Mutating a minibinder against an Ignavibacterium cofactor biosynthesis protein

The binder covers a surface of loops, strand residues and helix lysines on the dinitrogenase iron-molybdenum cofactor biosynthesis domain-containing protein from Ignavibacterium. The patch offers both nonpolar side chains and exposed backbone.

Target sequence: MKVAVHTTDGGKHIANPFVRTGGFLVYDVDEWQIKNCHYCPDKTLDQLIEAKDIAEWDAIISRGLPKEIKTQLEQMGKEVMITFSDSPQNALRAYLSNKMQEEMIH

Starting minibinder, 85 residues: MMTPEEALEYIKKNLNKPTTANILVEPAEDEDEGKYILYIYFKREDFEGALRIAVPMKNKEEAKEFVEKIKEIVPNLKVKKVKIV

Modelled complex:
Amino acid sequence: MKVAVHTTDGGKHIANPFVRTGGFLVYDVDEWQIKNCHYCPDKTLDQLIEAKDIAEWDAIISRGLPKEIKTQLEQMGKEVMITFSDSPQNALRAYLSNKMQEEMIH
Amino acid sequence: MMTPEEALEYIKKNLNKPTTANILVEPAEDEDEGKYILYIYFKREDFEGALRIAVPMKNKEEAKEFVEKIKEIVPNLKVKKVKIV
């Protein structure tokens, strides 16, 4: 599973919700564990829909994004999580915890 | 956290589009900077999500005065909700 986090400062911080620039910190997750991550600096939020790399991404984590872009991502089968966290790793762990709980319900 | 003065400056400088705000004031867990924390949640109509800032307050009276000041001084910001715990 690939989870992409919209970040600034080379992946150090999750981007401010009104910022459309920066890049993505992409995590490889297997069996609820982070196996690898890499930084994708050449993608902005505005370019995300047309990027070839998004085909491999299962989820996007952001502090905020245009409603139109969120709708388009969901129509492409991507899960979108909104967070108040500044930390990519903390936001990812919260996402995985919520997803694990949802699977346990059914 | 921002001081009250820093928060006003940030809001004036960075809100160049119509923005709404919800404000929550609650007791601080750590009273080193103030007995209360004022949280401002900024939202825009075309965006999903919110920007949150935290401002320490000495007491509820300071928080109430800050809320009134924001409503009167910042033309691009509409305060929709205020809750003081």

At the start, the binder's third strand and the loop before it form backbone hydrogen bonds with target L65 and K67. Binder side chains also rest against target P17, F18, I82 and F84, among others. Every structure and outcome here reflects a computed view of the interface, and none is a laboratory measurement. Each variant is built on the working design, meaning the best design so far, and is compared with it.

1. G49S adds a small polar side chain to the binder's third strand, where glycine only grazes target R63, G64 and I82. Versus the working design, this variant is predicted to be a far weaker binder. It has no reliable placement on the target. The strand probably lies too close to the target here to fit a side chain, or needs a backbone shape that favors glycine. G49 stays.

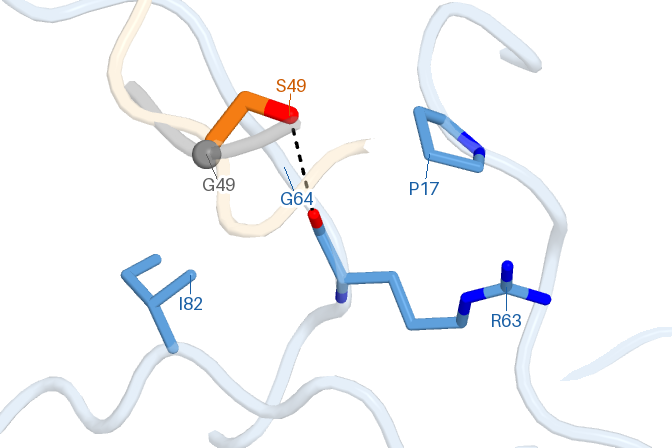
G49S near target P17, R63, G64 and I82, with the old side chain gray, the new one orange and target residues blue. Here and below, any dashes link polar atoms that lie close in one sampled model; the discussion ignores those that don't recur across predictions.

2. R44Q, A50R and R52P alter the second and third strands. Binder R44 rests on target F18, A50 brushes target P17, R63 and F84, and R52 lies against target F84. With these installed, the design is expected to prove a far superior binder. R50 pairs its backbone with that of target R63, hydrogen bonds to the backbone of target I82, and lies along I82, T83 and F84. Q44 makes a backbone hydrogen bond to target K67 as binder E45 loses one, and P52 keeps the F84 contact. Binder N14 and L15 now reach target F18, which F47 leaves, and binder Y39 meets F84. Arginine's long stem and polar tip plausibly suit this site, although no mutation is isolated. All three enter the working design.

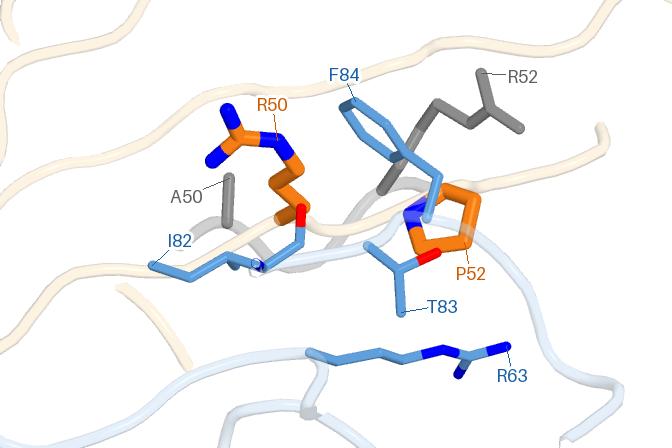
A50R and R52P beside target R63, I82, T83 and F84.

3. F47Y adds a hydroxyl to a third-strand ring that contacts target P17, R20, G64, L65 and P66. Given this mutation, the binder is predicted to bind the target better. Y47 sits against target F18, G64, L65 and P66 and hydrogen bonds to the backbone of F18, G64 and L65. Binder Q44 gains contact with F18, while L15 and L51 lose it. Tyrosine appears to preserve aromatic packing while satisfying polar backbone groups. Y47 is carried forward.

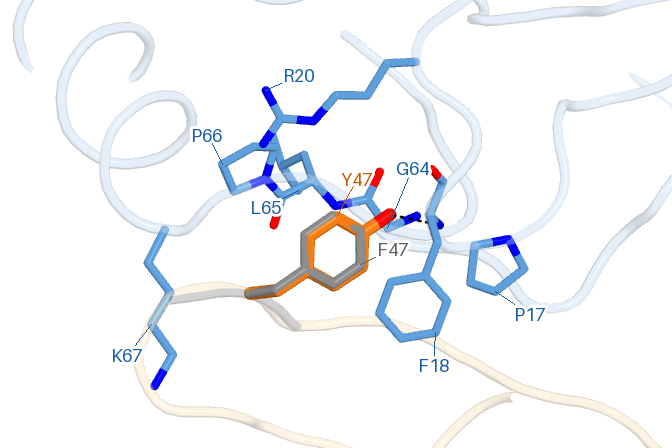
F47Y among target P17, F18, R20, G64, L65 and P66.

4. F42P, G49M and R50L come together. Binder F42, on the second strand, covers target P17 and F18, G49 skims target R63, G64 and I82, and R50 pairs with R63 and lies along target I82 to F84. Relative to the working design, predicted binding deteriorates sharply. No dependable bound arrangement emerges. Losing G49 could be enough, as serine suggests, and proline may also disrupt the second strand. The set is dropped.

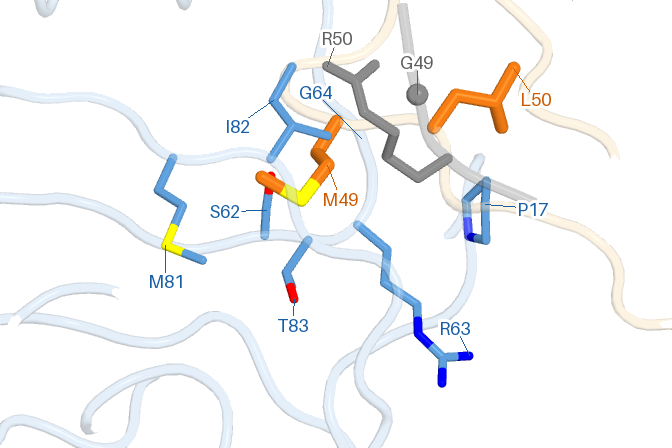
R50L and G49M laid onto the earlier design's pose, near target R63, G64, I82 and T83.

5. N14H, R50K and L51A span the first helix and third strand. Binder N14 lightly touches target F18, R50 engages target R63 and I82 to F84, and L51 rests on target P17. After these mutations, the modelled binder likely binds much more loosely. K50 only grazes R63 and F84, and A51 contacts those residues instead of P17. Binder Y39 and Y41 lose F84, and F42 loses P17. Binder Y10, H14 and L15 gain contacts along target N16 to V19. The binder seems to shift toward that loop at the expense of its strand contacts, though the responsible mutation is unclear. None is kept.

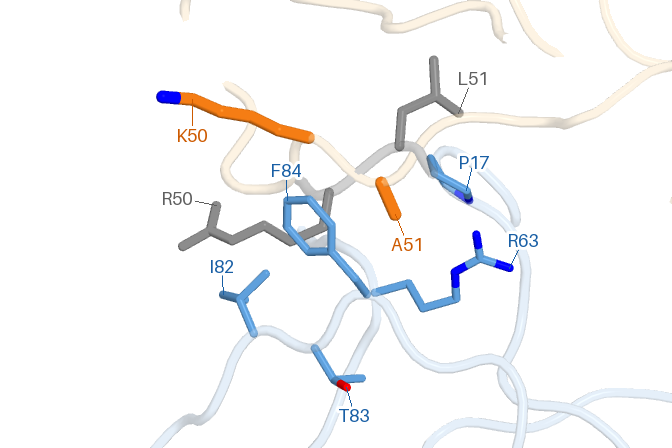
R50K and L51A with target P17, R63, I82, T83 and F84.

6. Y47W, E48Y and G49W put large aromatics in a row on the third strand. Binder Y47 bonds to the backbone of target F18, G64 and L65, and G49 skims the surface near G64. Binder E48 pairs with the L65 backbone, touches target K67 and I82, and forms a salt bridge with target K70. Against the working design, this variant is computed to be much the weaker binder. Its position on the target is uncertain. Crowding of a closely paired strand is a likely cause, and the working design stands.

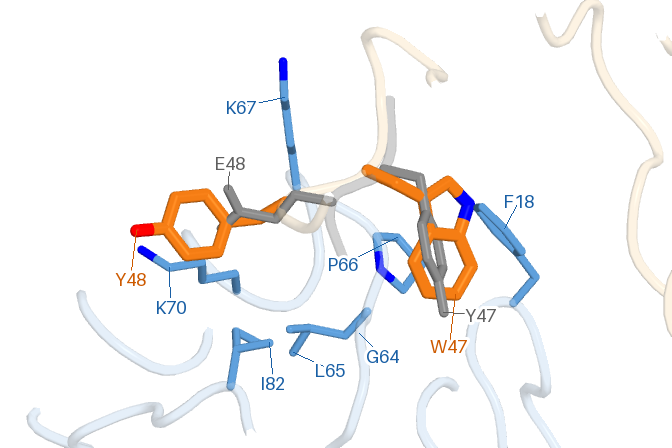
Y47W and E48Y near target F18, G64, L65, K67, K70 and I82.

7. Y47Q puts a flexible amide in place of the binder ring that sits against target F18 and G64 to P66. With Y47Q installed, the design is expected to be a far inferior binder. No trustworthy complex is obtained. Glutamine can form hydrogen bonds, so polarity alone seems insufficient, and the ring probably supplies necessary bulk and rigidity. Y47 stays.

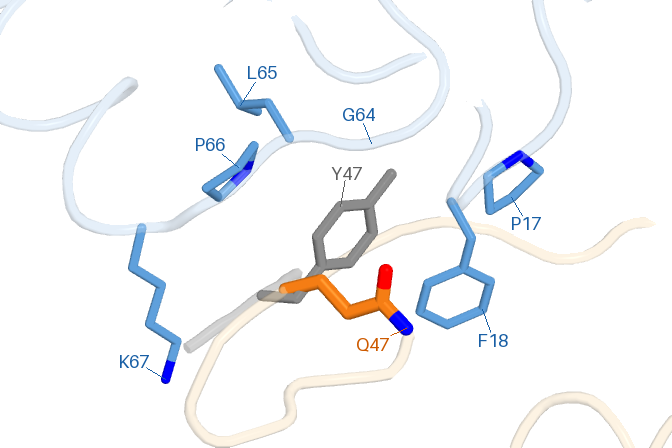
Y47Q laid onto the earlier design's pose, among target P17, F18, G64, L65 and P66.

8. N14L, L15F and P27K change the first helix, a loop and the first strand. Binder N14 just brushes target F18, while L15 and P27 have no consistent target contact. Given these mutations, the binder is predicted to bind the target better. L14 and F15 both settle against F18, and K27 makes no steady contact. Binder R50 regains its hydrogen bond to the target I82 backbone, and P52 meets target R63. Nonpolar cover for the F18 ring is the likeliest explanation, but the individual effects are not separated. All three join the working design.

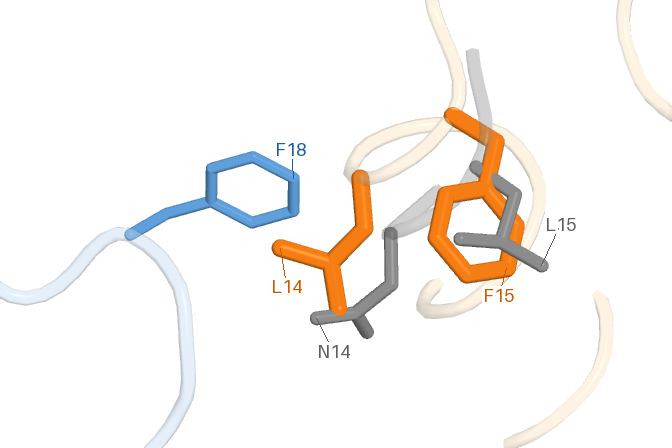
N14L and L15F beside target F18.

9. I40R, R50G and L51R alter the second and third strands. Binder I40 grazes target F84, R50 bonds to target R63 and I82 while lying along I82 to F84, and L51 contacts target P17. Relative to the working design, computed binding deteriorates greatly. The variant cannot be placed with confidence. Glycine may loosen the strand, and the new arginines put charge where nonpolar residues may have supported the fold or the interface. The mutations are discarded.

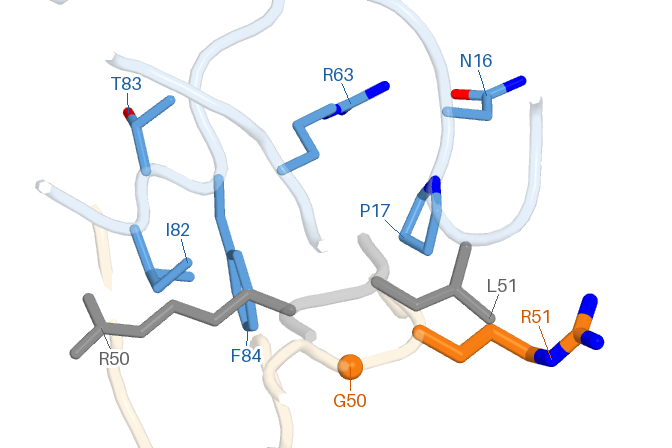
R50G and L51R near target N16, P17, R63, I82 and F84.

10. E45P, R50L and L51F affect the third strand and the loop before it. Binder E45 lightly touches target K67, R50 engages target R63 and I82 to F84, and L51 lies on target P17. After these mutations, the binder is expected to bind far more loosely. Its bound position is unresolved, so contacts cannot identify the cause. Loss of arginine's polar tip, a constrained loop and extra bulk near P17 could each contribute. None is retained.

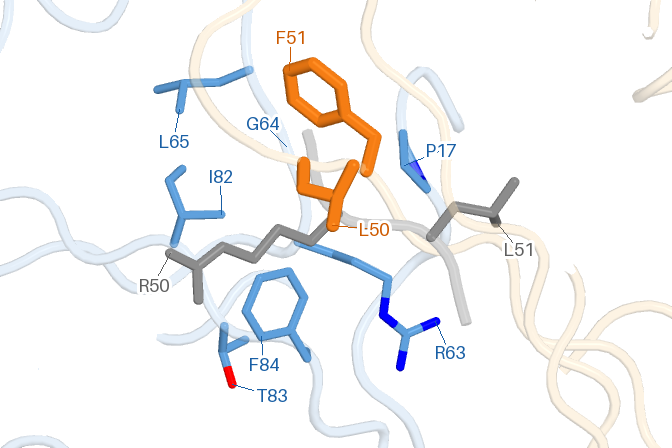
R50L and L51F with target P17, R63, G64, I82 and F84.

11. K69R exchanges basic residues on the binder's second helix, where lysine has no steady target contact. Versus the working design, the variant is predicted to be about an equally good binder. R69 also stays out of the interface, and an added contact between binder E48 and target K67 brings no evident benefit. K69 remains.

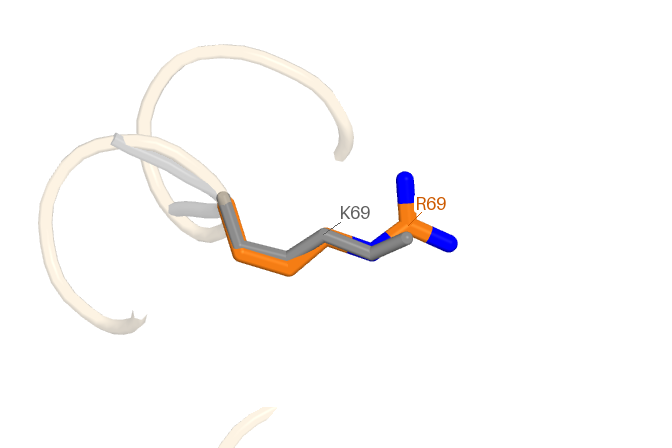
K69R, with no target residue close enough to be drawn.

12. A28S adds a hydroxyl in a binder loop, at a position without lasting target contact. With A28S installed, the design is expected to prove a roughly equivalent binder. Binder E48 again touches target K67, but S28 finds no partner on the target, which probably explains the neutral result. A28 is kept.

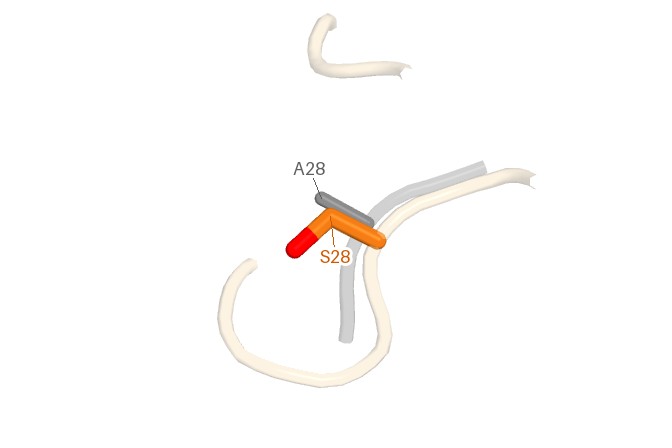
A28S, with no target residue within drawing range.

13. K83E reverses a charge on the binder's fifth strand, where lysine does not consistently touch the target. Given K83E, the binder is predicted to bind much as before. E83 likewise makes no steady contact, so this charge seems to matter little to the interface. The working design is unchanged.

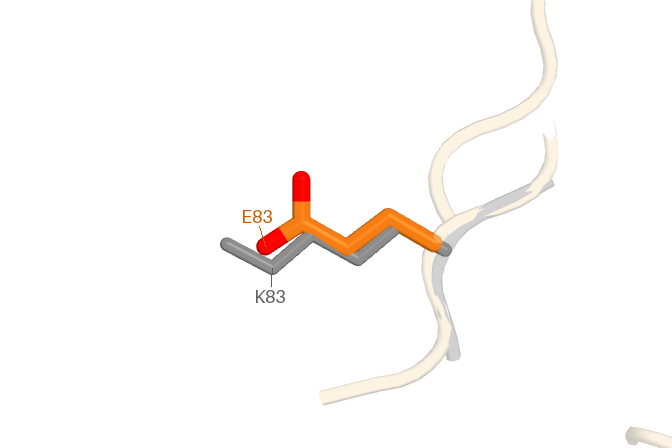
K83E, with no target residue near enough to show.

14. Y47F removes the hydroxyl from the binder's third-strand tyrosine, which now bonds to the backbone of target F18 and G64. Relative to the working design, predicted binding deteriorates. F47 keeps the same packing against target P17, F18, G64, L65 and P66, but the hydrogen bonds disappear. Together with the glutamine variant, this suggests that the ring secures the fit and the hydroxyl adds to it. Y47 is retained.

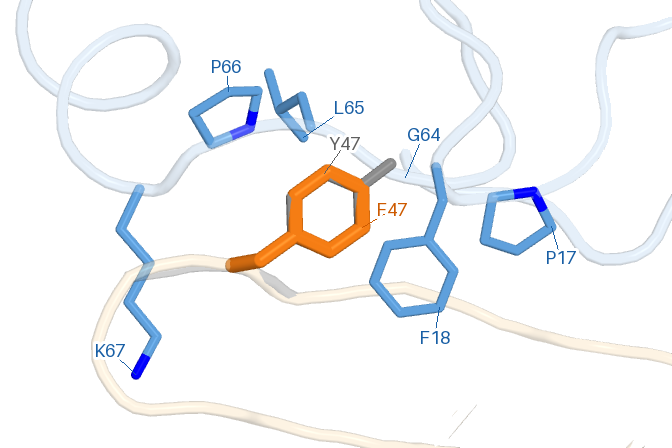
Y47F among target P17, F18, G64, L65 and P66.

15. L14H, Q44E and R50A involve the first helix and the second and third strands. Binder L14 and Q44 touch target F18, Q44 also bonds to target K67, and R50 engages target R63 and I82 to F84. After these mutations, the modelled binder likely binds more loosely. H14 and E44 preserve their predecessors' contacts. A50 keeps the R63 backbone pairing and the F84 contact but gives up I82 and T83. Binder Y41 picks up I82, and E48 loses target K70. The contacts point toward the missing arginine side chain, without isolating it. The set is not adopted.

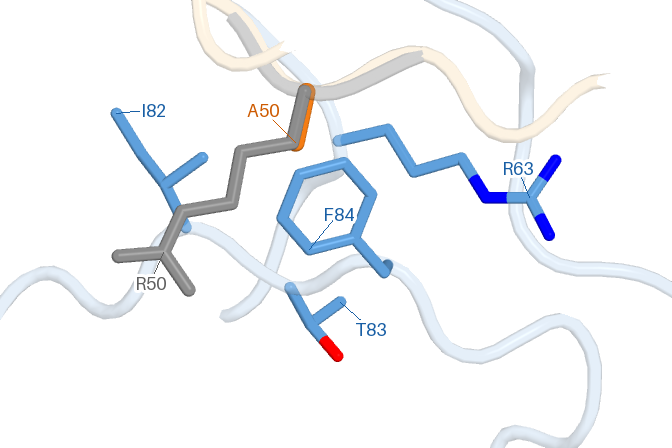
R50A beside target R63, I82, T83 and F84.

16. Y41N, F42W and R50M change the second and third strands. Binder Y41 rests on target F84, F42 covers target P17 and F18, and R50 bonds to target R63 and I82. Versus the working design, this variant is predicted to be a far weaker binder. It adopts no convincing position on the target. Because designs with A50 still dock, arginine's absence alone is an unlikely explanation, and the altered aromatics may share the blame. The working design stands.

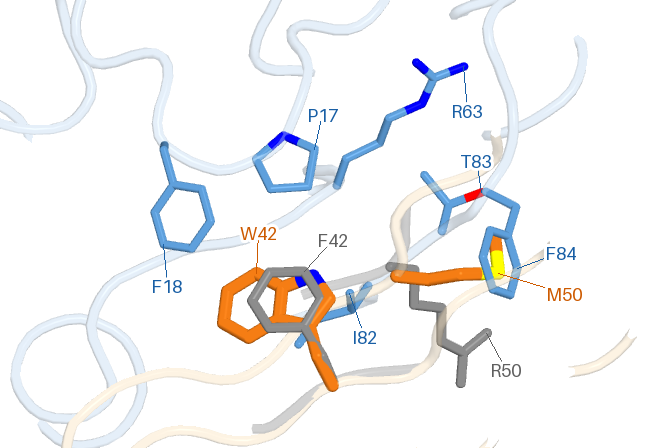
R50M and F42W laid onto the earlier design's pose, near target P17, F18, R63, I82 and F84.

The best design overall is variant 8, which carries N14L, L15F, P27K, R44Q, F47Y, A50R and R52P. Its interface is modelled with confidence, and it is predicted to bind far better than the start.

Final sequence: MMTPEEALEYIKKLFNKPTTANILVEKAEDEDEGKYILYIYFKQEDYEGRLPIAVPMKNKEEAKEFVEKIKEIVPNLKVKKVKIV

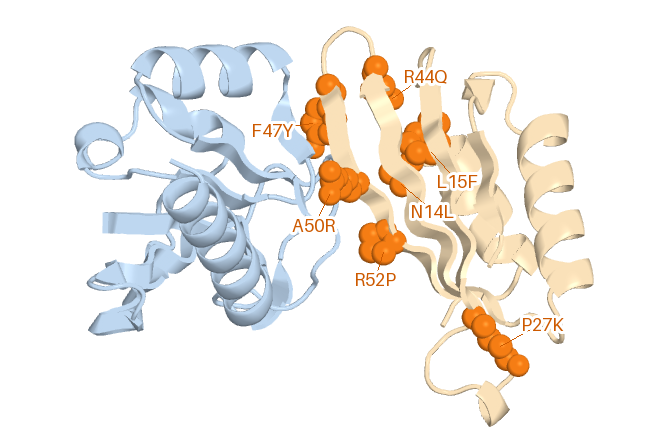
The whole final complex, with the target pale blue, the binder pale orange and side chains that differ from the start as orange spheres.

For this target, the predictions favor a binder strand laid closely along exposed backbone, with binder D46, E48 and R50 pairing with target K67, L65 and R63. They favor glycine at binder position 49 and tyrosine at 47, whose ring packs while its hydroxyl reaches the target backbone. Arginine is the best supported choice at 50, where it spans target I82 to F84, although it is only ever changed alongside other residues.

Around that strand, the predictions favor nonpolar and aromatic cover: binder L14, F15 and F42 on target F18, binder F42 and L51 on target P17, and binder Y39, Y41 and P52 on target F84. Single mutations away from the interface, at binder positions 28, 69 and 83, offer no clear predicted gain. The changes to avoid are adding a side chain at 49, removing the ring or hydroxyl at 47 and, on the evidence of combined mutations, replacing R50, L51 or the aromatics at 41 and 42.